# Side-chain replacements in a minibinder against TagF

The target was the type VI secretion system-associated protein TagF from Alcaligenaceae.

Target sequence: MSAPSYTPSIDDLSRALGWYGKLPAAGDFVRRRLSSDVVNWWHRWLELGLPNLKENHSGQTMFFHAPIWNFALPASHGAPMVQLGCIAPSRDRVGRLYPLLVSLYLPPDYYDPQLLMGSSRFYQQAGQSLLQAVSLGCSVEQFDRSLGNISLTMTAMLKRKTAVEPPQNGGDILSILNAGHEQPPIERFQEMNSSWPDLANYFNPTGSNSFWWTNQATGAASRAQMHGGAPNNALFKTLFLSFQ

Starting binder sequence: DFNLEVDSPDFELDKEVEFEDGRRRYRFRLRNQDGEYLSLTVNPDDPGARKLVQAFQDLARRRFGVTLKLLD

Modelled complex:
Amino acid sequence: MSAPSYTPSIDDLSRALGWYGKLPAAGDFVRRRLSSDVVNWWHRWLELGLPNLKENHSGQTMFFHAPIWNFALPASHGAPMVQLGCIAPSRDRVGRLYPLLVSLYLPPDYYDPQLLMGSSRFYQQAGQSLLQAVSLGCSVEQFDRSLGNISLTMTAMLKRKTAVEPPQNGGDILSILNAGHEQPPIERFQEMNSSWPDLANYFNPTGSNSFWWTNQATGAASRAQMHGGAPNNALFKTLFLSFQ
Amino acid sequence: DFNLEVDSPDFELDKEVEFEDGRRRYRFRLRNQDGEYLSLTVNPDDPGARKLVQAFQDLARRRFGVTLKLLD
């Protein structure tokens, strides 16, 4: 088996944060920096869910009032990549309903649990960018530019993983000793998503389970969803049509 | 059949059953009085189902301090 022998450049990794969907500033679908395979994967699922908005009188209203959701998706069930990001209820300029999502996607070999452990600022920033795009009227280019700073944060974390740290003692007898005392060198950890204190322990980048939790940008109640298997219609309803 | 019970009167645990493509799926929702909740959707026939239920139990304990008991 030929393992990849390349180390992606920092520019390649910084371009991994893409987005797709509809937003009020645009007249139709927009996509940036997501491959067709990733976009098609999302679209197939979302197209299954959107007809539910018409099945009862309040479906569109429930969709509009749904929170922004964070996600952690494995590279499985037809999805080619691990995806970390946020999805918001949205619409285009003429009111046609469809979500807007931001996704940092990466090969599963590049995933490291520290990406999730250190991801609180990433999710906070992505949620704020989505809120500006879907509710506060920023332009497509303002939204796209706001994601640039987020990419730099995650690129720095990925660069630490790809730095020359061949398999040694797991980075550290010293780190293990500190962790064994369970001490607050992780006090900055308060910016971590407290709704999922051990998400990194459960997320398998090639497994079958996806994880969804409410983004705090809108002040929504804290909610979390574990989903086994491919995203399906029941998951869509849970995220967008179960709020009251 | 993953039958779960919660050990705290301050929480409600709901179970819904749906069918999708002829297959049964369970949706569990553990909810407190403030509208916070933790949910699990699982197909009991999936090979990872037991581990996902165990992760749900562990997260309920760590996040909410409650025990979900899996009944035989």

All structures and binding changes described here were computed, not measured.

## The paired strand

The first trial, S39R, replaced a serine in binder strand 4 that made backbone hydrogen bonds to target Ala224 and Met226 and lay against Gln225. Predicted binding was reduced. Arginine kept the same contacts, so they did not explain the loss, although its bulk or charge may have suited the site poorly.

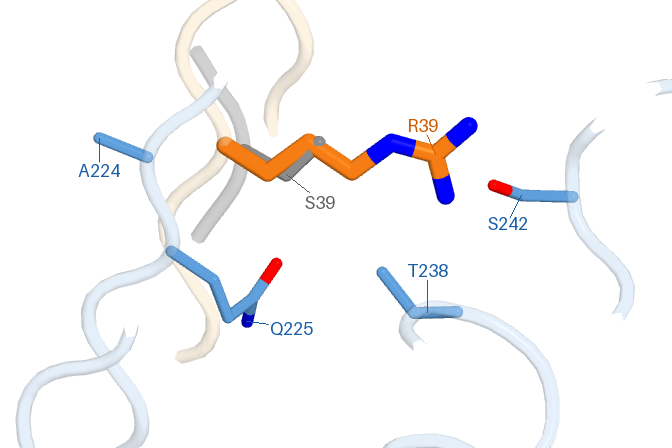
S39R is shown with the old side chain in gray, the new one in orange, and target residues including Ala224 and Gln225 in blue. In every panel, a dashed line is a polar contact in that particular model; the description keeps to bonds found in a majority of the models.

Binder Thr41 paired with the backbone of target Met226 and Gly228, hydrogen-bonded to Gln225 and touched His227. T41L was computed to be strongly unfavorable. The variant could not be placed reliably on the target, leaving no contacts to compare. Loss of the threonine hydroxyl and the greater bulk of leucine were both plausible causes.

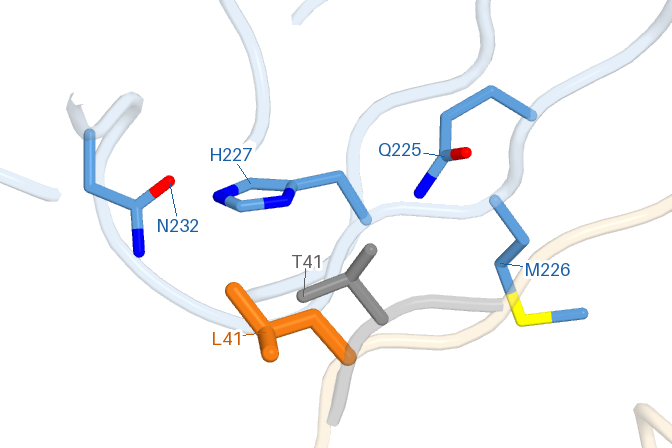
T41L is shown with target Gln225, Met226, His227 and Asn232.

G35A added a methyl group where the binder only grazed target Ala221, Ser222 and Arg223. Predicted binding was essentially unchanged, and the starting design remained the parent sequence. Alanine brushed only Arg223, and contacts elsewhere were both gained and lost, apparently without net effect.

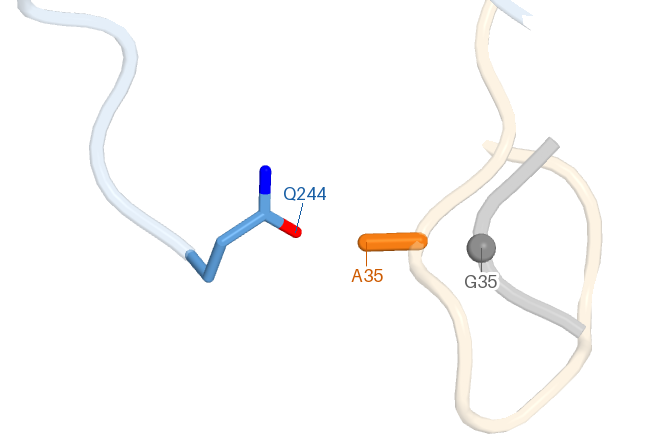
G35A is shown with target Gln244.

## The neighboring strand and the helix

In binder strand 3, Arg25 donated a hydrogen bond to the backbone of target Gly228. With R25W, predicted affinity increased greatly, and the variant became the parent sequence. Tryptophan lay against target His227 and Gly228, while binder Glu18 gained a salt bridge to target Lys237 and binder Glu20 reached target Asn233. The rigid indole probably covered this surface better than a flexible arginine, since glycine leaves the backbone accessible to a flat ring.

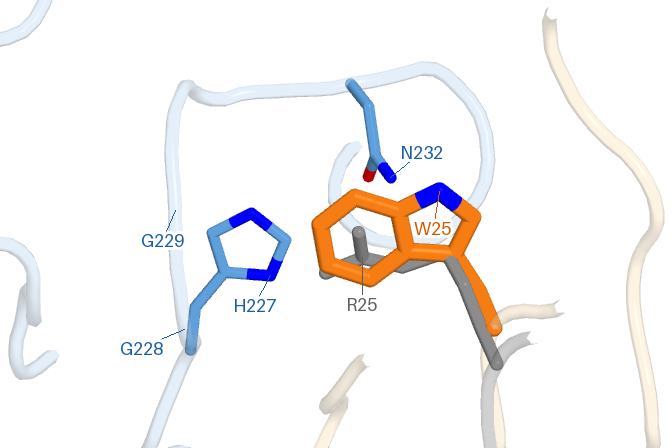
R25W is shown with target His227, Gly228, Gly229 and Asn232.

R62M replaced an arginine in the binder helix that formed a salt bridge with target Asp198. The replacement was computed to be neutral and was not kept. Methionine still touched Asp198, suggesting that the charge pair contributed little, as is common for salt bridges exposed to water.

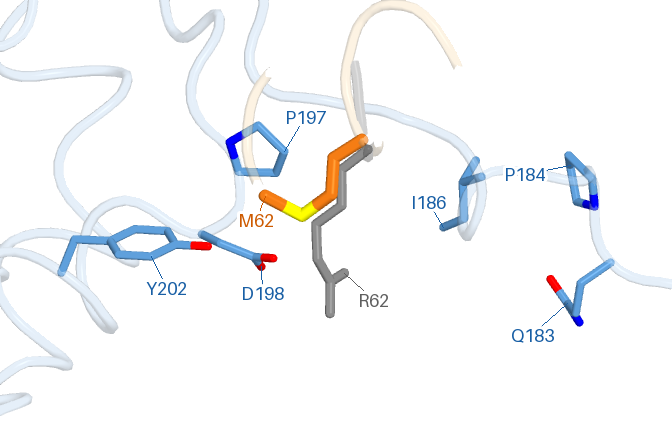
R62M is shown with target residues including Pro197, Asp198 and Tyr202.

Binder Leu52, in the same helix, sat among target Asn209, Phe211, Met226 and His227. L52F gave a better predicted binder and was carried forward alongside R25W. Phenylalanine retained those neighbors and reached Gly228, while binder Leu38 gained contact with target Trp196 and Met226. The ring may have fitted this partly nonpolar site better than leucine did.

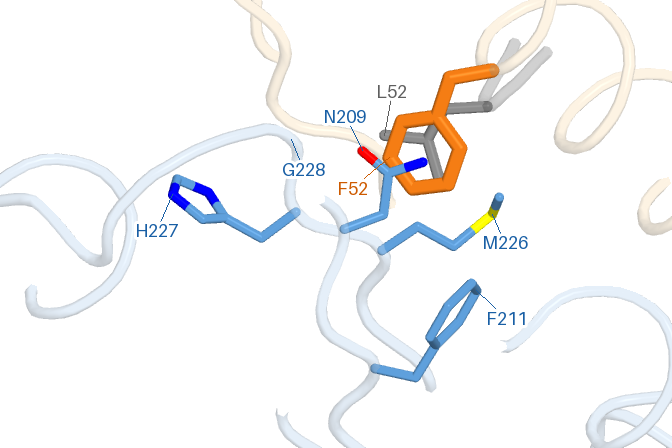
L52F is shown with target Asn209, Phe211, Met226, His227 and Gly228.

L59A shortened a binder helix residue that touched target Trp196, Tyr202 and Met226. It was favored by the calculation and joined the parent sequence. Of those partners alanine kept only Tyr202, to which its backbone now formed a hydrogen bond. The smaller side chain may have let the helix settle against the tyrosine, outweighing the lost nonpolar contact.

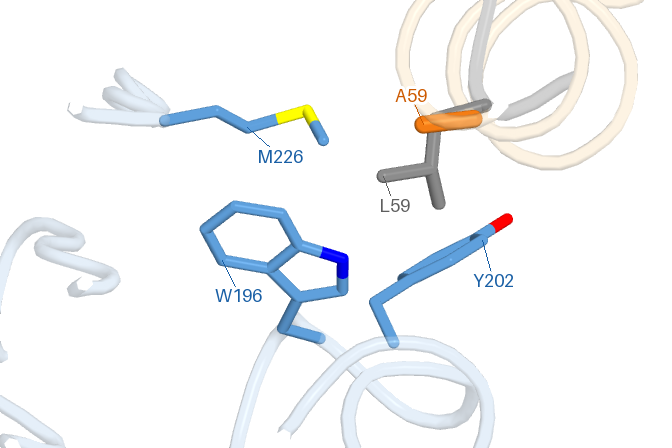
L59A is shown with target Trp196, Tyr202 and Met226.

Binder Asp58 both touched and hydrogen-bonded to target Tyr202. D58E left predicted affinity about the same. Glutamate stayed against the tyrosine without the hydrogen bond, which therefore seemed dispensable.

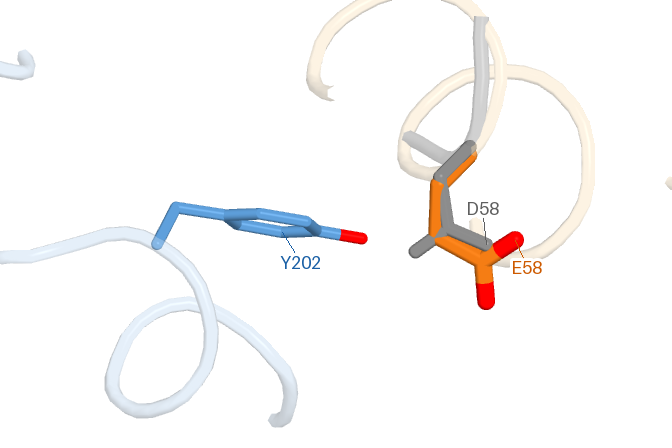
D58E is shown with target Tyr202.

A55K put a long, charged side chain where the binder's alanine rested on target Tyr202. The calculation showed no clear preference. Lysine kept the contact and added a hydrogen bond to the tyrosine's backbone, a gain perhaps offset by the cost of ordering a flexible chain. Neither D58E nor A55K was retained.

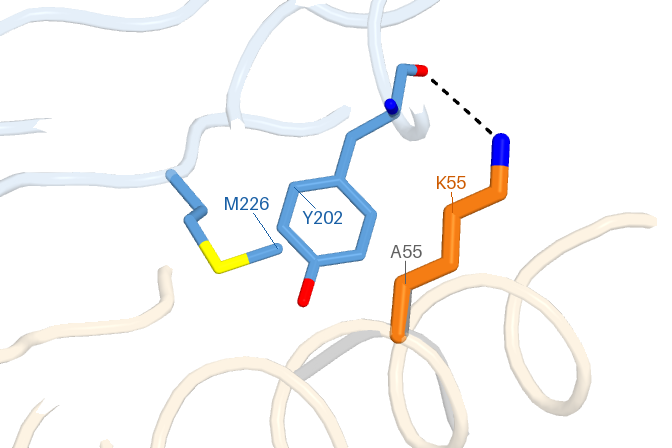
A55K is shown with target Tyr202 and Met226.

## Side chains along the sheet

Binder Tyr37 paired with the backbone of target Ser222 and Ala224 and leaned on Arg223. Y37K was computed to be neutral. Lysine preserved the pairing with Ala224 and hydrogen-bonded to the Ser222 backbone but lost the Arg223 contact, suggesting that the aromatic ring was not essential.

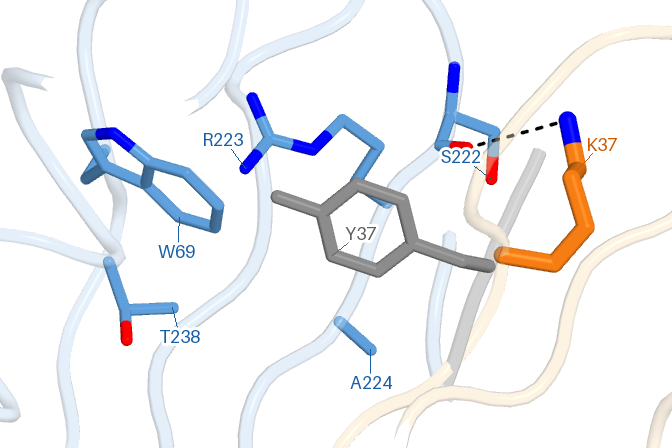
Y37K is shown with target residues including Ser222, Arg223 and Ala224.

S39T added a methyl group to the binder serine that lay against target Gln225 and paired with Ala224 and Met226. Predicted binding was unchanged. Threonine reproduced these contacts. Taken with S39R, the result suggested that a small hydroxyl-bearing residue fitted here more readily than a long cation.

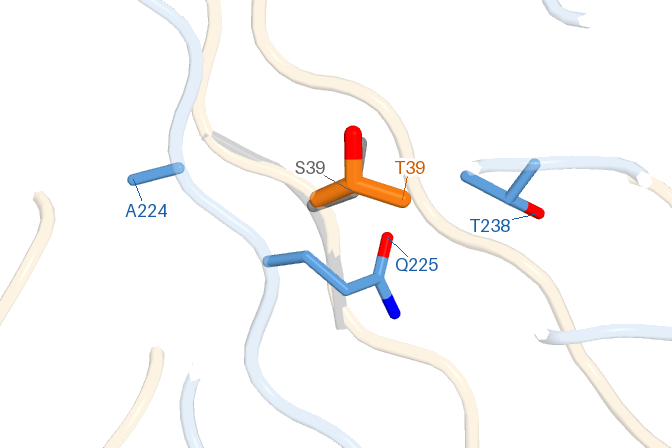
S39T is shown with target Ala224, Gln225 and Thr238.

Arg29, in binder strand 3, made only glancing contact with target Thr238 and Gln244. R29V was neither favored nor disfavored by the calculation. Valine had no persistent partner on the target, consistent with a position at the margin of the interface.

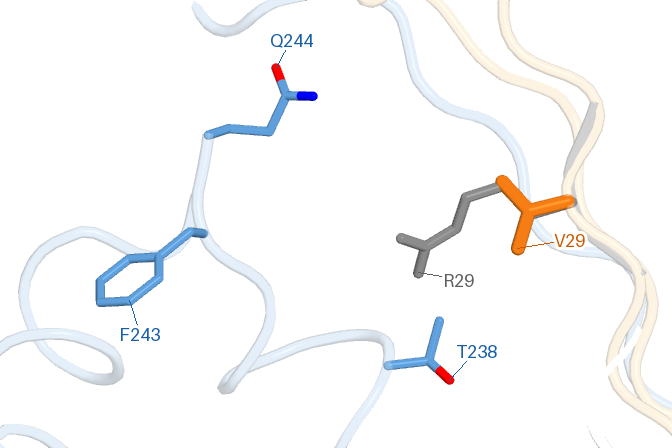
R29V is shown with target Thr238, Phe243 and Gln244.

Y37L exchanged the binder ring that leaned on target Arg223 for an aliphatic group. Predicted affinity stayed about level. Leucine kept only the backbone pairing with target Ala224, which tyrosine and lysine had shared and which probably mattered more than the side chain. None of these sheet replacements entered the parent sequence.

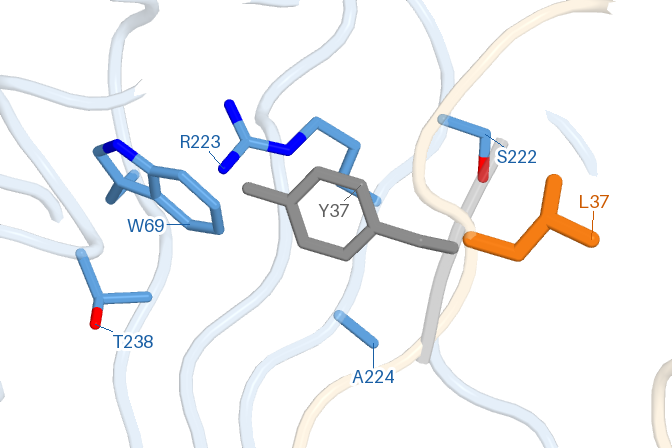
Y37L is shown with target residues including Trp69, Arg223 and Ala224.

## The site beside target Phe211

F52Y added a hydroxyl to the binder ring lodged among target Asn209, Phe211, Met226, His227 and Gly228. The variant was a much poorer predicted binder. Tyrosine hydrogen-bonded to target Ser208 and stayed beside Asn209 and Gly228, but lost Phe211, Met226 and His227. The hydroxyl, costly to bury without a partner, probably drew the ring out of its nonpolar seat.

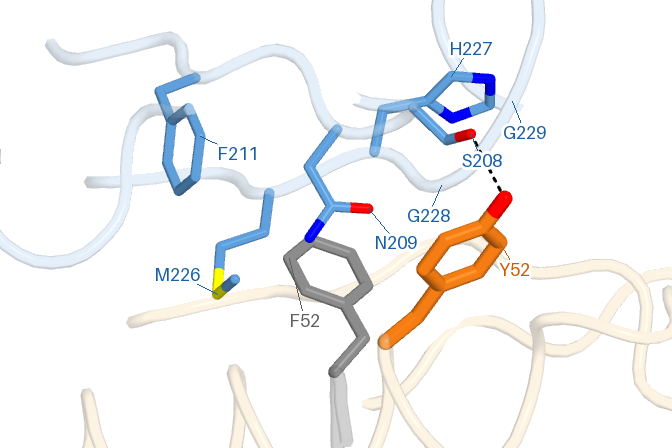
F52Y is shown with target residues including Ser208, Asn209, Phe211 and Met226.

F52I placed a branched aliphatic side chain in the same site. Predicted binding was about the same, and Phe52 stayed in the parent sequence. Isoleucine touched target Asn209, Met226 and His227 but not Phe211 or Gly228, while binder Trp25 and Ala55 gained contacts that may have compensated. An aromatic ring thus seemed unnecessary. Why isoleucine matched phenylalanine when leucine had not was unclear, although leucine had been compared before L59A was introduced.

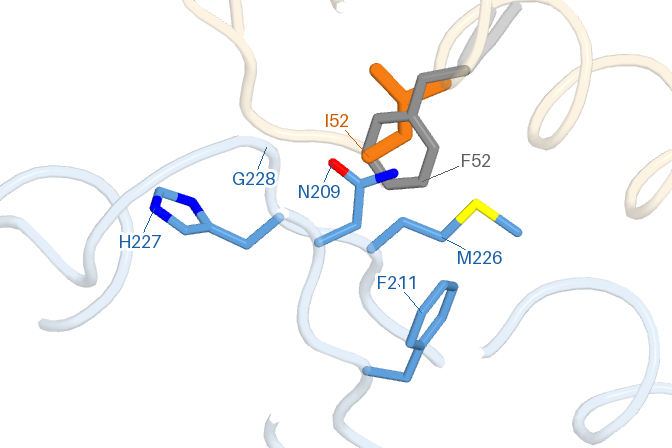
F52I is shown with target Asn209, Phe211, Met226, His227 and Gly228.

## The sheet and the adjoining target loops

Binder Glu36 rested against Ser222 in a target loop. E36D had no appreciable effect on predicted affinity and was not kept. Aspartate maintained the contact and added a hydrogen bond to the serine's backbone, which may merely have replaced one to water.

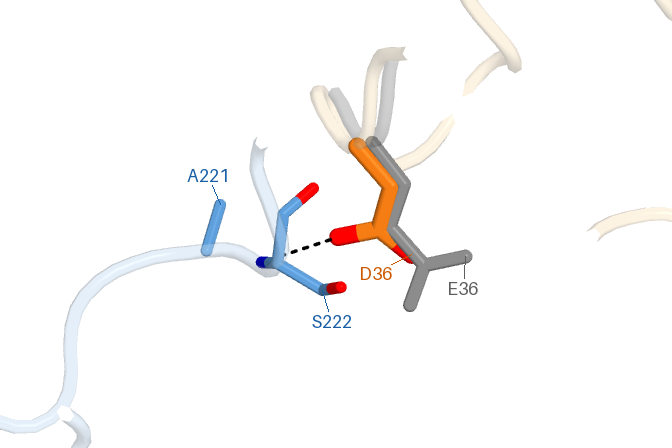
E36D is shown with target Ala221 and Ser222.

R27Y replaced an arginine in binder strand 3 that hydrogen-bonded to target Thr238. It was computed to be neutral, and arginine was retained. Tyrosine lay against target Ala234 instead, apparently trading a polar interaction for a nonpolar one of similar value.

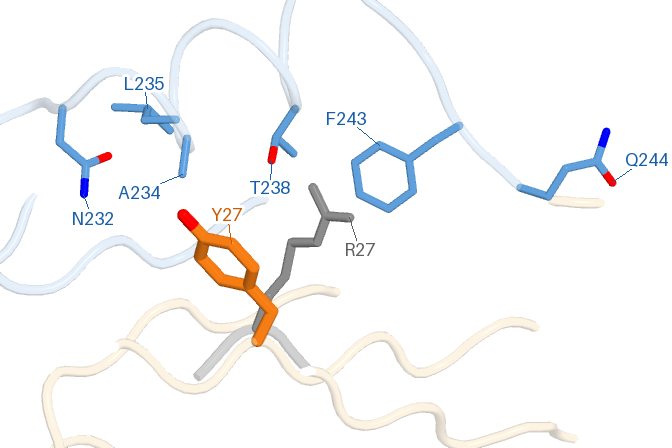
R27Y is shown with target residues including Asn232, Ala234 and Thr238.

L40F enlarged a residue of binder strand 4 that pressed against target Met226. Predicted binding was unchanged, as was the parent sequence. Phenylalanine only skimmed target Gln225 and Met226, while binder Ala59 came into contact with Met226. The extra bulk seemed to redistribute the packing without improving it.

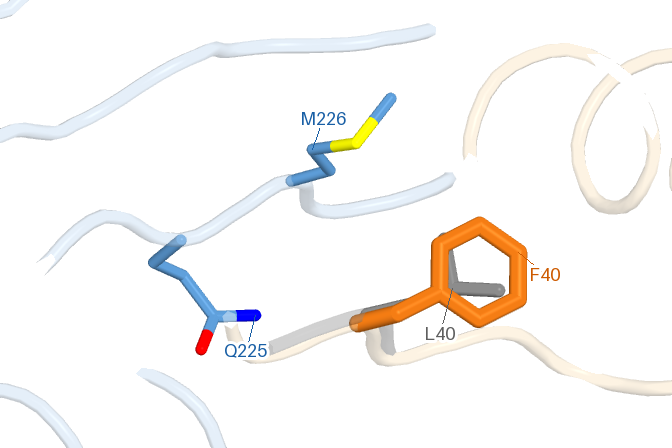
L40F is shown with target Gln225 and Met226.

## The interface as a whole

The best design carried R25W+L52F+L59A. It was a far better predicted binder than the starting design, and its interface was modelled with confidence.

Final binder sequence: DFNLEVDSPDFELDKEVEFEDGRRWYRFRLRNQDGEYLSLTVNPDDPGARKFVQAFQDAARRRFGVTLKLLD

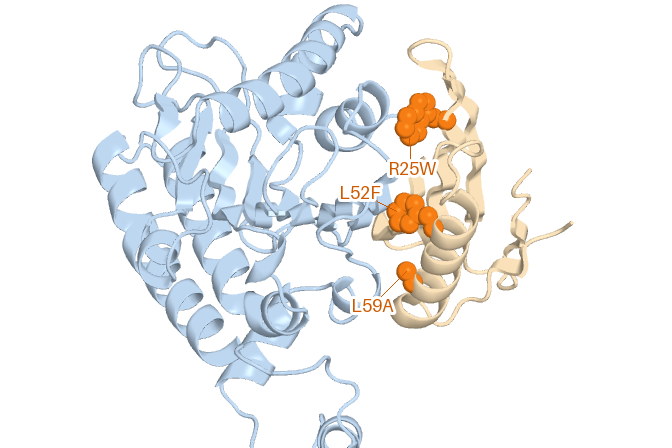
The final complex is shown with the target in pale blue, the binder in pale orange, and the side chains of R25W+L52F+L59A as orange spheres.

The predictions favored a binder whose strand paired, through residues 37, 39 and 41, with the target backbone from Ser222 to Gly228. Position 37 accepted varied side chains, whereas position 39 did better with serine or threonine than with arginine. At position 41, threonine was strongly preferred to leucine. On the neighboring strand, tryptophan at position 25, lying over target Gly228, gave the largest predicted gain.

In the binder helix, the calculation favored a nonpolar phenylalanine or isoleucine at position 52 and a small alanine at position 59, beside target Tyr202. Binder Leu38, Leu40, Phe52 and Phe56 together surrounded target Met226. Adding or removing polar contacts at binder positions 27, 36, 55, 58 and 62 made little difference. The choices to avoid, according to the predictions, were arginine at 25 or 39, leucine at 52 or 59 and, especially, leucine at 41 or tyrosine at 52.